Changing a minibinder against a Clostridium flavodoxin

Flavodoxins are small electron-carrying proteins, and the target here is one from Clostridium. The binder is an 80-residue minibinder with four helices.

Target sequence: MKTVIIYSTKHEFTKDCSIKLSQKLNGDVELFNLKENNDVKLDQYDNVIIGSPIYMGQILKEIQKFCMENLDKLKDKNIGLFLCGMSEEKKMQEFFNAFPEALLNKSIVKECFGGAFIFKKMNFFEKFIVKRITKSSDDMMKNEEENIDKFAQKFNLIEK

Starting binder: HVTEQEISDVVRIAVSRAQQLGMDLNVSETAQRIVSDGSNRPLLEKLVRARRLEANGEPGDEDEMEALVDELIDIVEANA

Backbone model:
Amino acid sequence: MKTVIIYSTKHEFTKDCSIKLSQKLNGDVELFNLKENNDVKLDQYDNVIIGSPIYMGQILKEIQKFCMENLDKLKDKNIGLFLCGMSEEKKMQEFFNAFPEALLNKSIVKECFGGAFIFKKMNFFEKFIVKRITKSSDDMMKNEEENIDKFAQKFNLIEK
Amino acid sequence: HVTEQEISDVVRIAVSRAQQLGMDLNVSETAQRIVSDGSNRPLLEKLVRARRLEANGEPGDEDEMEALVDELIDIVEANA
Repeated sequence: MKTVIIYSTKHEFTKDCSIKLSQKLNGDVELFNLKENNDVKLDQYDNVIIGSPIYMGQILKEIQKFCMENLDKLKDKNIGLFLCGMSEEKKMQEFFNAFPEALLNKSIVKECFGGAFIFKKMNFFEKFIVKRITKSSDDMMKNEEENIDKFAQKFNLIEK
Repeated sequence: HVTEQEISDVVRIAVSRAQQLGMDLNVSETAQRIVSDGSNRPLLEKLVRARRLEANGEPGDEDEMEALVDELIDIVEANA
């Protein structure tokens, strides 16, 4: 069975999570970054995993557009969804707000992998928000390896 | 002039980042309370103007931006 991980990223954390996830999945797994190329041919894949960071309650626009444009084809696939954010407490609300209901209903696994912020790439407004809340000026990555393992374990069970 | 959309944006960015970094809050509800409170308006307008200078690549007062953000996050915490 062939799997594609379709992702987009702003600060590379989602890319790092996508790579880690691909190493834990069974079978033939390909990565596809929508920021670099938007010509994905879904017909060749049995399994489609879609990942995005979440900003202000929304996934990246290229991921939104991809989901809406390919909804009919995605309904015939095994679907996994992941978000890269910092909070577990509102996980299901974030998924509900981020993805079309049809994809949420079709998805067999939904996980939050944590988030990252790269301080040196932020504008001063965002930088001072982060500094005030975290009391740190260093780049930080919050990586929930356990949730990546959990995603992979659930998805691999379907492959039998 | 400062638009209502710019006011809303500055608040939503701060509240969303605060939630992302672990504060227990509802982004839309908290942002609405902060924007609706007219006593916050002078601060929010200053933040919008400071962000415009940064977006235009103009030298801004970084110490002023930090102080304005400190005040905004105090308000976010009070409305969480």

The site takes in the target's loops at I54 to Q58 and G85 to S87, nearby K91, the strand residues F117 and M140, and a largely helical stretch from N123 to T134. All structures and binding outcomes here come from computation, with no experimental measurement behind them. Each trial changes the parent sequence, meaning the best design so far, and is judged against it.

Trial 1 makes V10A/N26D/G60F, one change in helix 1 and two in loops. The starting binder has no reliable pose, so the old residues have no contacts to describe. Relative to the parent sequence, the set seems to favor complex formation in the model, and it is carried forward. The binder's F60 now rests against target F124, A10 grazes target F125, and D26 makes no lasting contact. The new aromatic pairing may help, but the three changes cannot be separated.

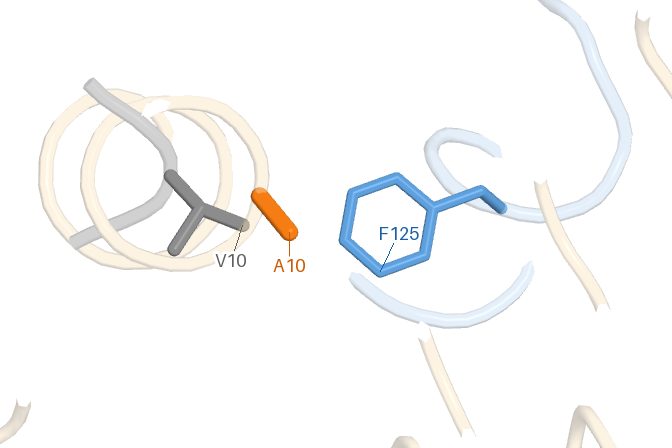
V10A beside target F125, with the old side chain gray, the new one orange and the target blue, as in all the close-ups. Here and below, any dashes link polar atoms that lie close in one sampled model; a bond that most other predictions lack is treated as absent in the text.

Trial 2 makes L47V/R51A/E54D in helix 3. L47 and R51 lie against target F125, while E54 touches target N123 and F124 and hydrogen bonds to the F124 backbone. The binder bearing these changes is predicted to underperform the parent sequence, and they are dropped. It has no reliable pose. All three side chains get shorter, so the helix may no longer reach the phenylalanines.

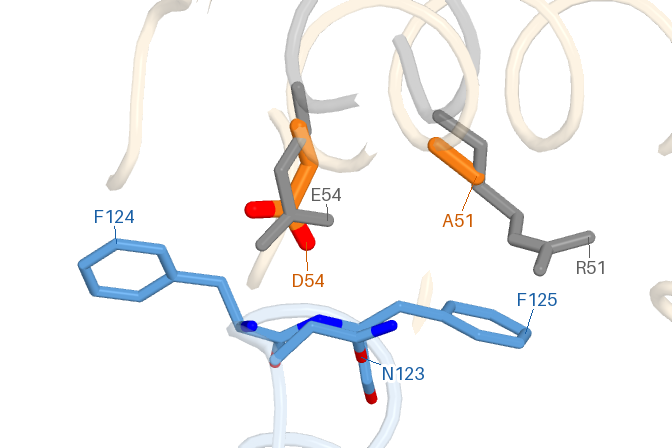
E54D and R51A near target N123, F124 and F125, with the variant laid onto the earlier pose.

Trial 3 makes E66V/I73E in helix 4. E66 lies on target F128 and forms a salt bridge with K131, and I73 sits against target I129, R132 and I133. In silico, the variant's affinity declines relative to the parent sequence, so the pair is discarded. The model cannot place this binder with confidence. Putting a charge against two isoleucines is a plausible cost, though the salt bridge is removed at the same time.

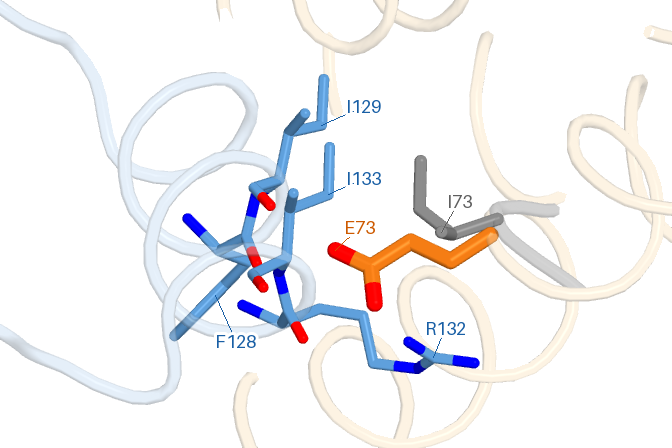
I73E near target F128, I129, R132 and I133, with the variant laid onto the earlier pose.

Trial 4 makes M65L in helix 4, where the methionine nestles among target F124, F125 and F128. The predicted consequence for complex formation is little or no difference, and the parent sequence stays. Leucine touches the same rings, and the binder's E54 adds a hydrogen bond to the target's F125 backbone. Either hydrophobic side chain appears to fill this space adequately.

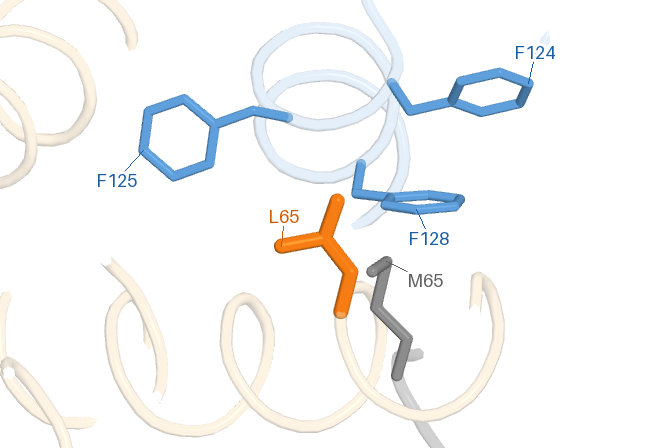
M65L among target F124, F125 and F128.

Trial 5 makes A14N in helix 1, where the alanine sits against target I129. Relative to the parent sequence, the change is predicted to disfavor complex formation, and it is not kept. No dependable pose emerges. Asparagine is larger and polar, and an isoleucine side chain offers its amide no hydrogen-bonding partner, so this spot probably suits something small and nonpolar.

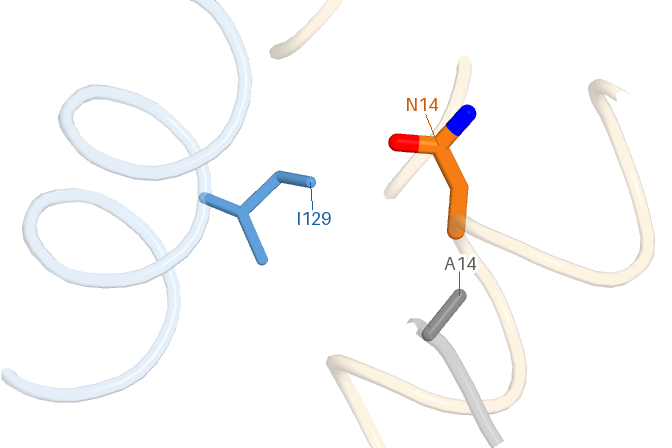
A14N beside target I129.

Trial 6 makes Q20N/V69W. Q20, in helix 1, touches target F117, and V69, in helix 4, sits among target F125, F128 and I129. The binder bearing both is predicted to underperform the parent sequence by a wide margin, and both are dropped. The model finds no convincing placement. Tryptophan may overcrowd a space that fits valine, and asparagine has less reach than glutamine, so either could contribute.

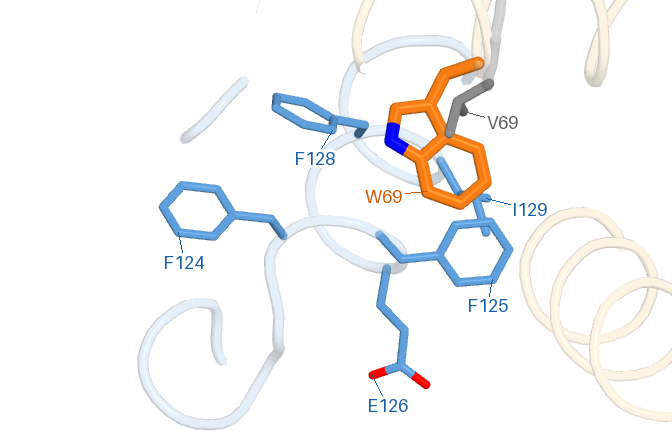
V69W near target F124, F125, E126, F128 and I129, with the variant laid onto the earlier pose.

Trial 7 makes S16D/M65L. S16, in helix 1, touches target M56, and M65 lies among target F124, F125 and F128. In silico, affinity improves over the parent sequence, and both changes are carried forward. D16 stays against M56 and now hydrogen bonds to its backbone, L65 keeps the methionine's contacts, and the binder's Q20 gains a hydrogen bond to the target's M86 backbone. Since M65L alone made no clear difference on the same parent, S16D is the likely source. A carboxylate is a good acceptor for exposed backbone NH groups in a loop.

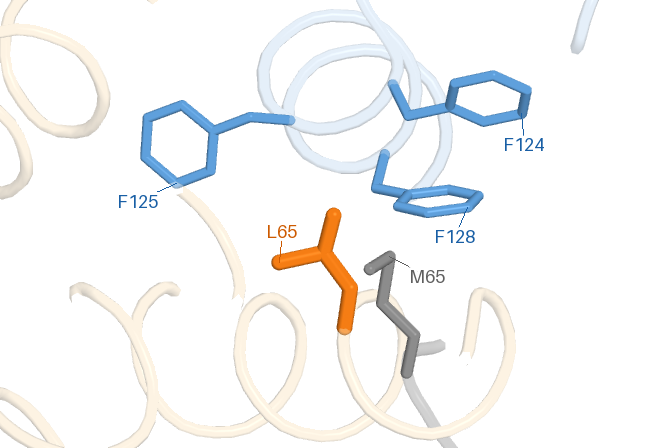
M65L with target F124, F125 and F128 around it.

Trial 8 makes R17I in helix 1. The arginine lies against target F117 and I129 and forms a salt bridge with E126. The predicted consequence for complex formation is a large gain, and this becomes the parent sequence. Isoleucine touches the same residues without the salt bridge. Further along the helix, the binder's D9 now meets target M56, and its I13 and D16 meet target Y55. The surroundings of position 17 are mostly hydrophobic, so a compact nonpolar side chain probably avoids the cost of burying a charge and lets the helix settle more snugly.

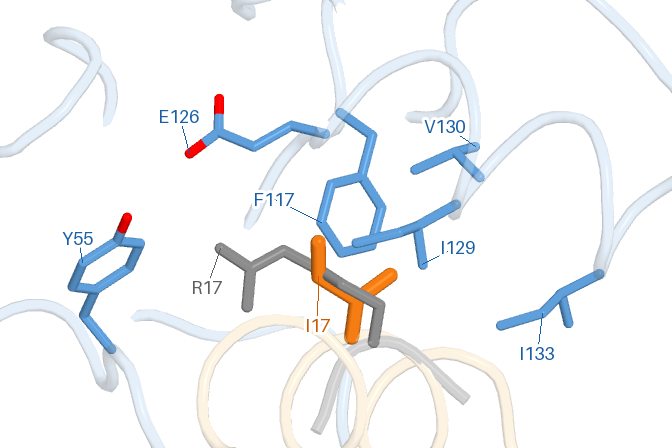
R17I among target Y55, F117, E126, I129, V130 and I133.

Trial 9 makes Q20L in helix 1. The glutamine now hydrogen bonds to the backbone of target I54 and M86 and lies against M86 and F117. Relative to the parent sequence, leucine seems to disfavor complex formation strongly in the model, and it is rejected. L20 only brushes target C84, M86 and G115, and the binder's D9, A10 and I13 lose contacts with target M56, F125 and Y55, respectively. Leucine cannot replace the amide's hydrogen bonds, which appear to anchor the helix. The earlier Q20N result, though confounded, fits a need for glutamine's reach as well.

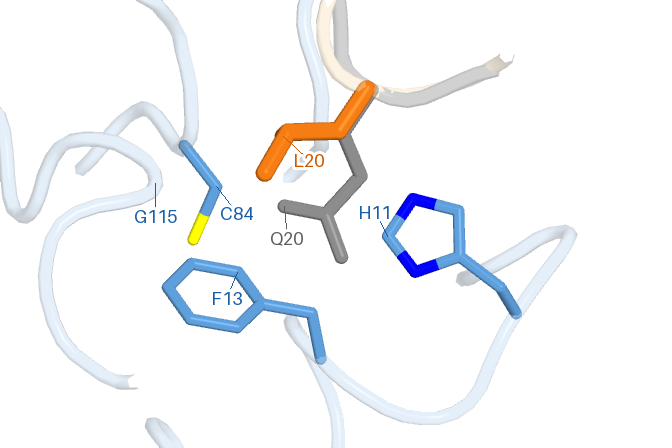
Q20L near target H11, F13, C84 and G115, with the old binder laid onto the new pose.

Trial 10 makes L21Y/R51K. L21, in helix 1, is surrounded by target F117, V130, I133, T134 and M140, and R51 rests on target F125. The binder bearing the pair is predicted to fall far short of the parent sequence, which stays. The pose shifts, and Y21 no longer reaches T134 or M140. The binder's D9 and I13 lose contacts with target M56 and Y55, and its R12 loses a hydrogen bond to the M56 backbone. K51 still touches F125, so suspicion falls on a tyrosine too large for the pocket, although it is not tested alone.

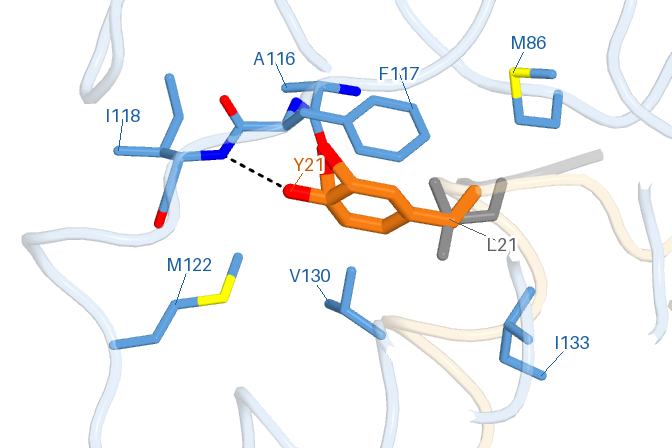
L21Y near target M86, A116, F117, I118, M122, V130 and I133, with the old binder laid onto the new pose.

Trial 11 makes L25I in the loop after helix 1, where the leucine just grazes target K91. In silico, affinity is on par with the parent sequence, and the change is not adopted. Isoleucine grazes K91 too, while the binder's M23 loses touch with target I133. A swap between similar side chains at the edge of the interface probably has little to alter.

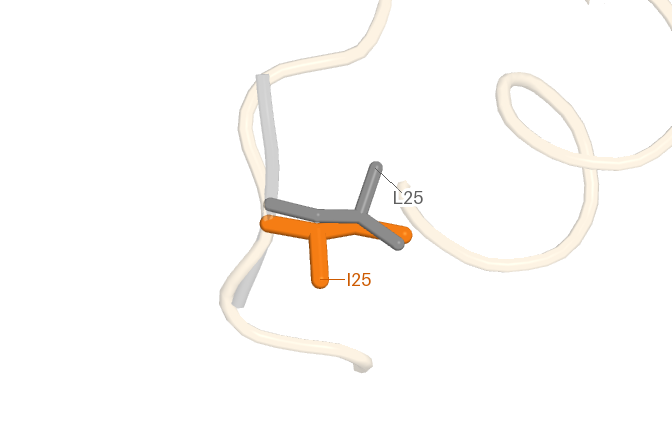
L25I, with no target residue close enough to be drawn.

Trial 12 makes A18E in helix 1, where the alanine makes only slight contact with target I133. The predicted consequence for complex formation is a large loss, and alanine stays. E18 presses against I133, the binder's D16 loses its contact with target Y55 and a hydrogen bond to the G57 backbone, and its Q19 leaves target K91. A longer, charged side chain beside a hydrophobic one may nudge the helix out of place. A residue with little contact can still matter by being small.

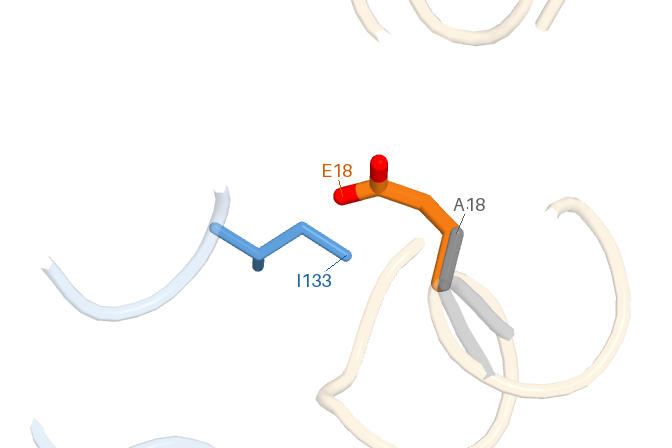
A18E beside target I133, with the old binder laid onto the new pose.

Trial 13 makes M23R/A50L/R51V. The loop residue M23 touches target I133, and in helix 3, A50 has no lasting contact while R51 lies on target F125. Relative to the parent sequence, the set is predicted to leave complex formation about the same, and it is set aside. R23 and L50 make no consistent target contact, V51 still meets F125, and the salt bridge to target R132 passes from the binder's E77 to its D70. Unless opposing effects cancel, neither the M23 contact nor a positive charge at 51 is essential.

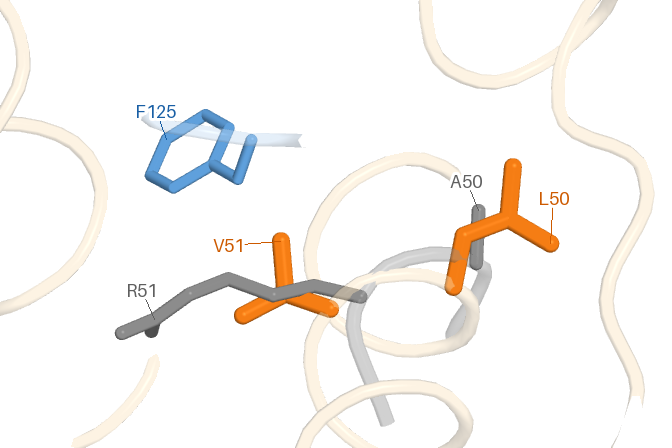
R51V and A50L, shown with target F125.

Trial 14 makes E66M in helix 4, replacing the glutamate that lies on target F128 and pairs with K131. The binder bearing it is predicted to perform like the parent sequence, which is retained. Methionine keeps the F128 contact without the salt bridge, and the binder's D70 pairs with target R132. The K131 bridge therefore looks dispensable or easily offset, which points toward I73E as the likelier problem in trial 3.

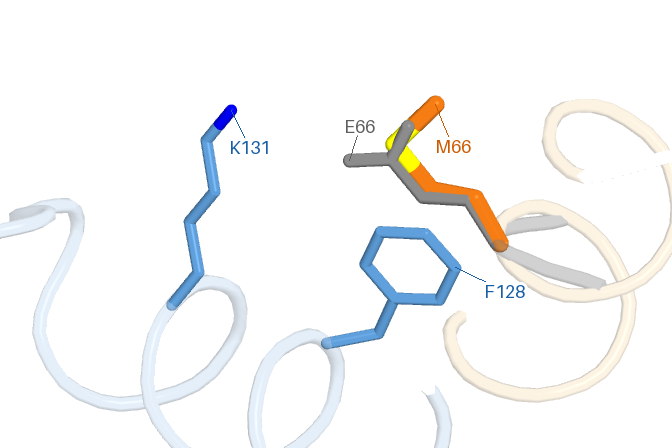
E66M beside target F128 and K131.

Trial 15 makes V27E in helix 2, where the valine rests against target G57. In silico, affinity declines sharply relative to the parent sequence, and the change is dropped. E27 makes no lasting target contact. The binder's D9 and A10 come away from target M56 and F125, and its R12 loses the hydrogen bond to the M56 backbone. Glutamate may be too long and polar to lie against the glycine, or it may disturb the binder's own packing. The contacts do not settle which.

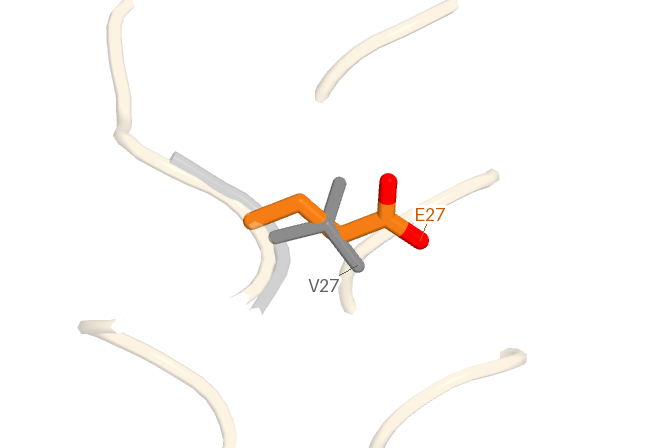
V27E, with the old binder laid onto the new pose and no target residue close enough to be drawn.

Trial 16 makes E66F, again replacing the glutamate that touches target F128 and K131. The predicted consequence for complex formation is no clear difference, so the parent sequence stays. Phenylalanine lies on F128, the K131 salt bridge goes, and the binder's D70 again pairs with target R132. Glutamate, methionine and phenylalanine all seem able to cover F128 about equally well.

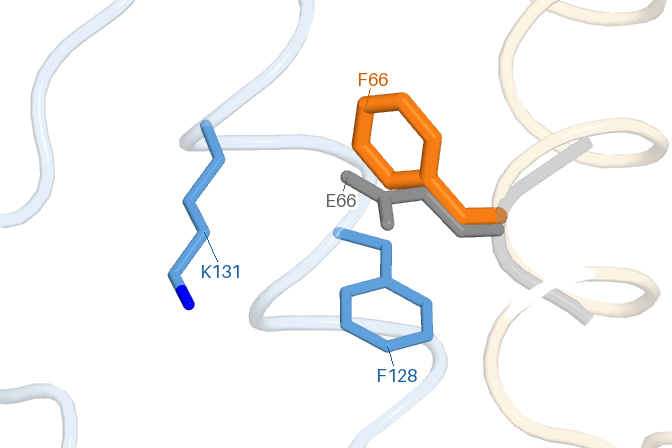
E66F beside target F128 and K131.

The best design overall is the one from trial 8, carrying V10A/S16D/R17I/N26D/G60F/M65L. It is predicted to bind far better than the starting binder, and the model is confident in its interface.

Final binder: HVTEQEISDAVRIAVDIAQQLGMDLDVSETAQRIVSDGSNRPLLEKLVRARRLEANGEPFDEDELEALVDELIDIVEANA

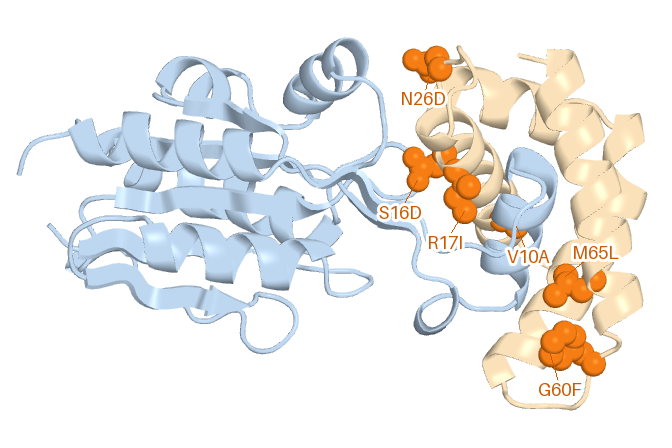
The whole final complex, with the target pale blue, the binder pale orange and the side chains that differ from the start as orange spheres.

For this target, the predictions favor a binder whose helix 1 combines close hydrophobic packing with hydrogen bonds to loop backbone. On the hydrophobic side, that means isoleucine at 17 against target F117 and I129, leucine at 21 in the pocket reaching T134 and M140, and small alanines at 14 and 18. On the polar side, it means aspartate at 16 for the backbone of target M56 and G57, and glutamine at 20 for that of I54 and M86. Valine is favored over glutamate at 27, next to target G57.

The target's F124, F125, F128 and I129 are covered by the binder's L47, E54, F60, V69 and I73, with leucine or methionine at 65, though the evidence for most of these comes from combined changes. Positions 25 and 66 look tolerant, and perhaps 23, 50 and 51 too. The predictions argue against polar or charged side chains facing the target's isoleucines, bulky aromatics at 21 or 69, shortening several helix 3 side chains at once, and giving up the backbone hydrogen bonds at 20. The salt bridges to target E126 and K131 appear to matter less than a snug fit.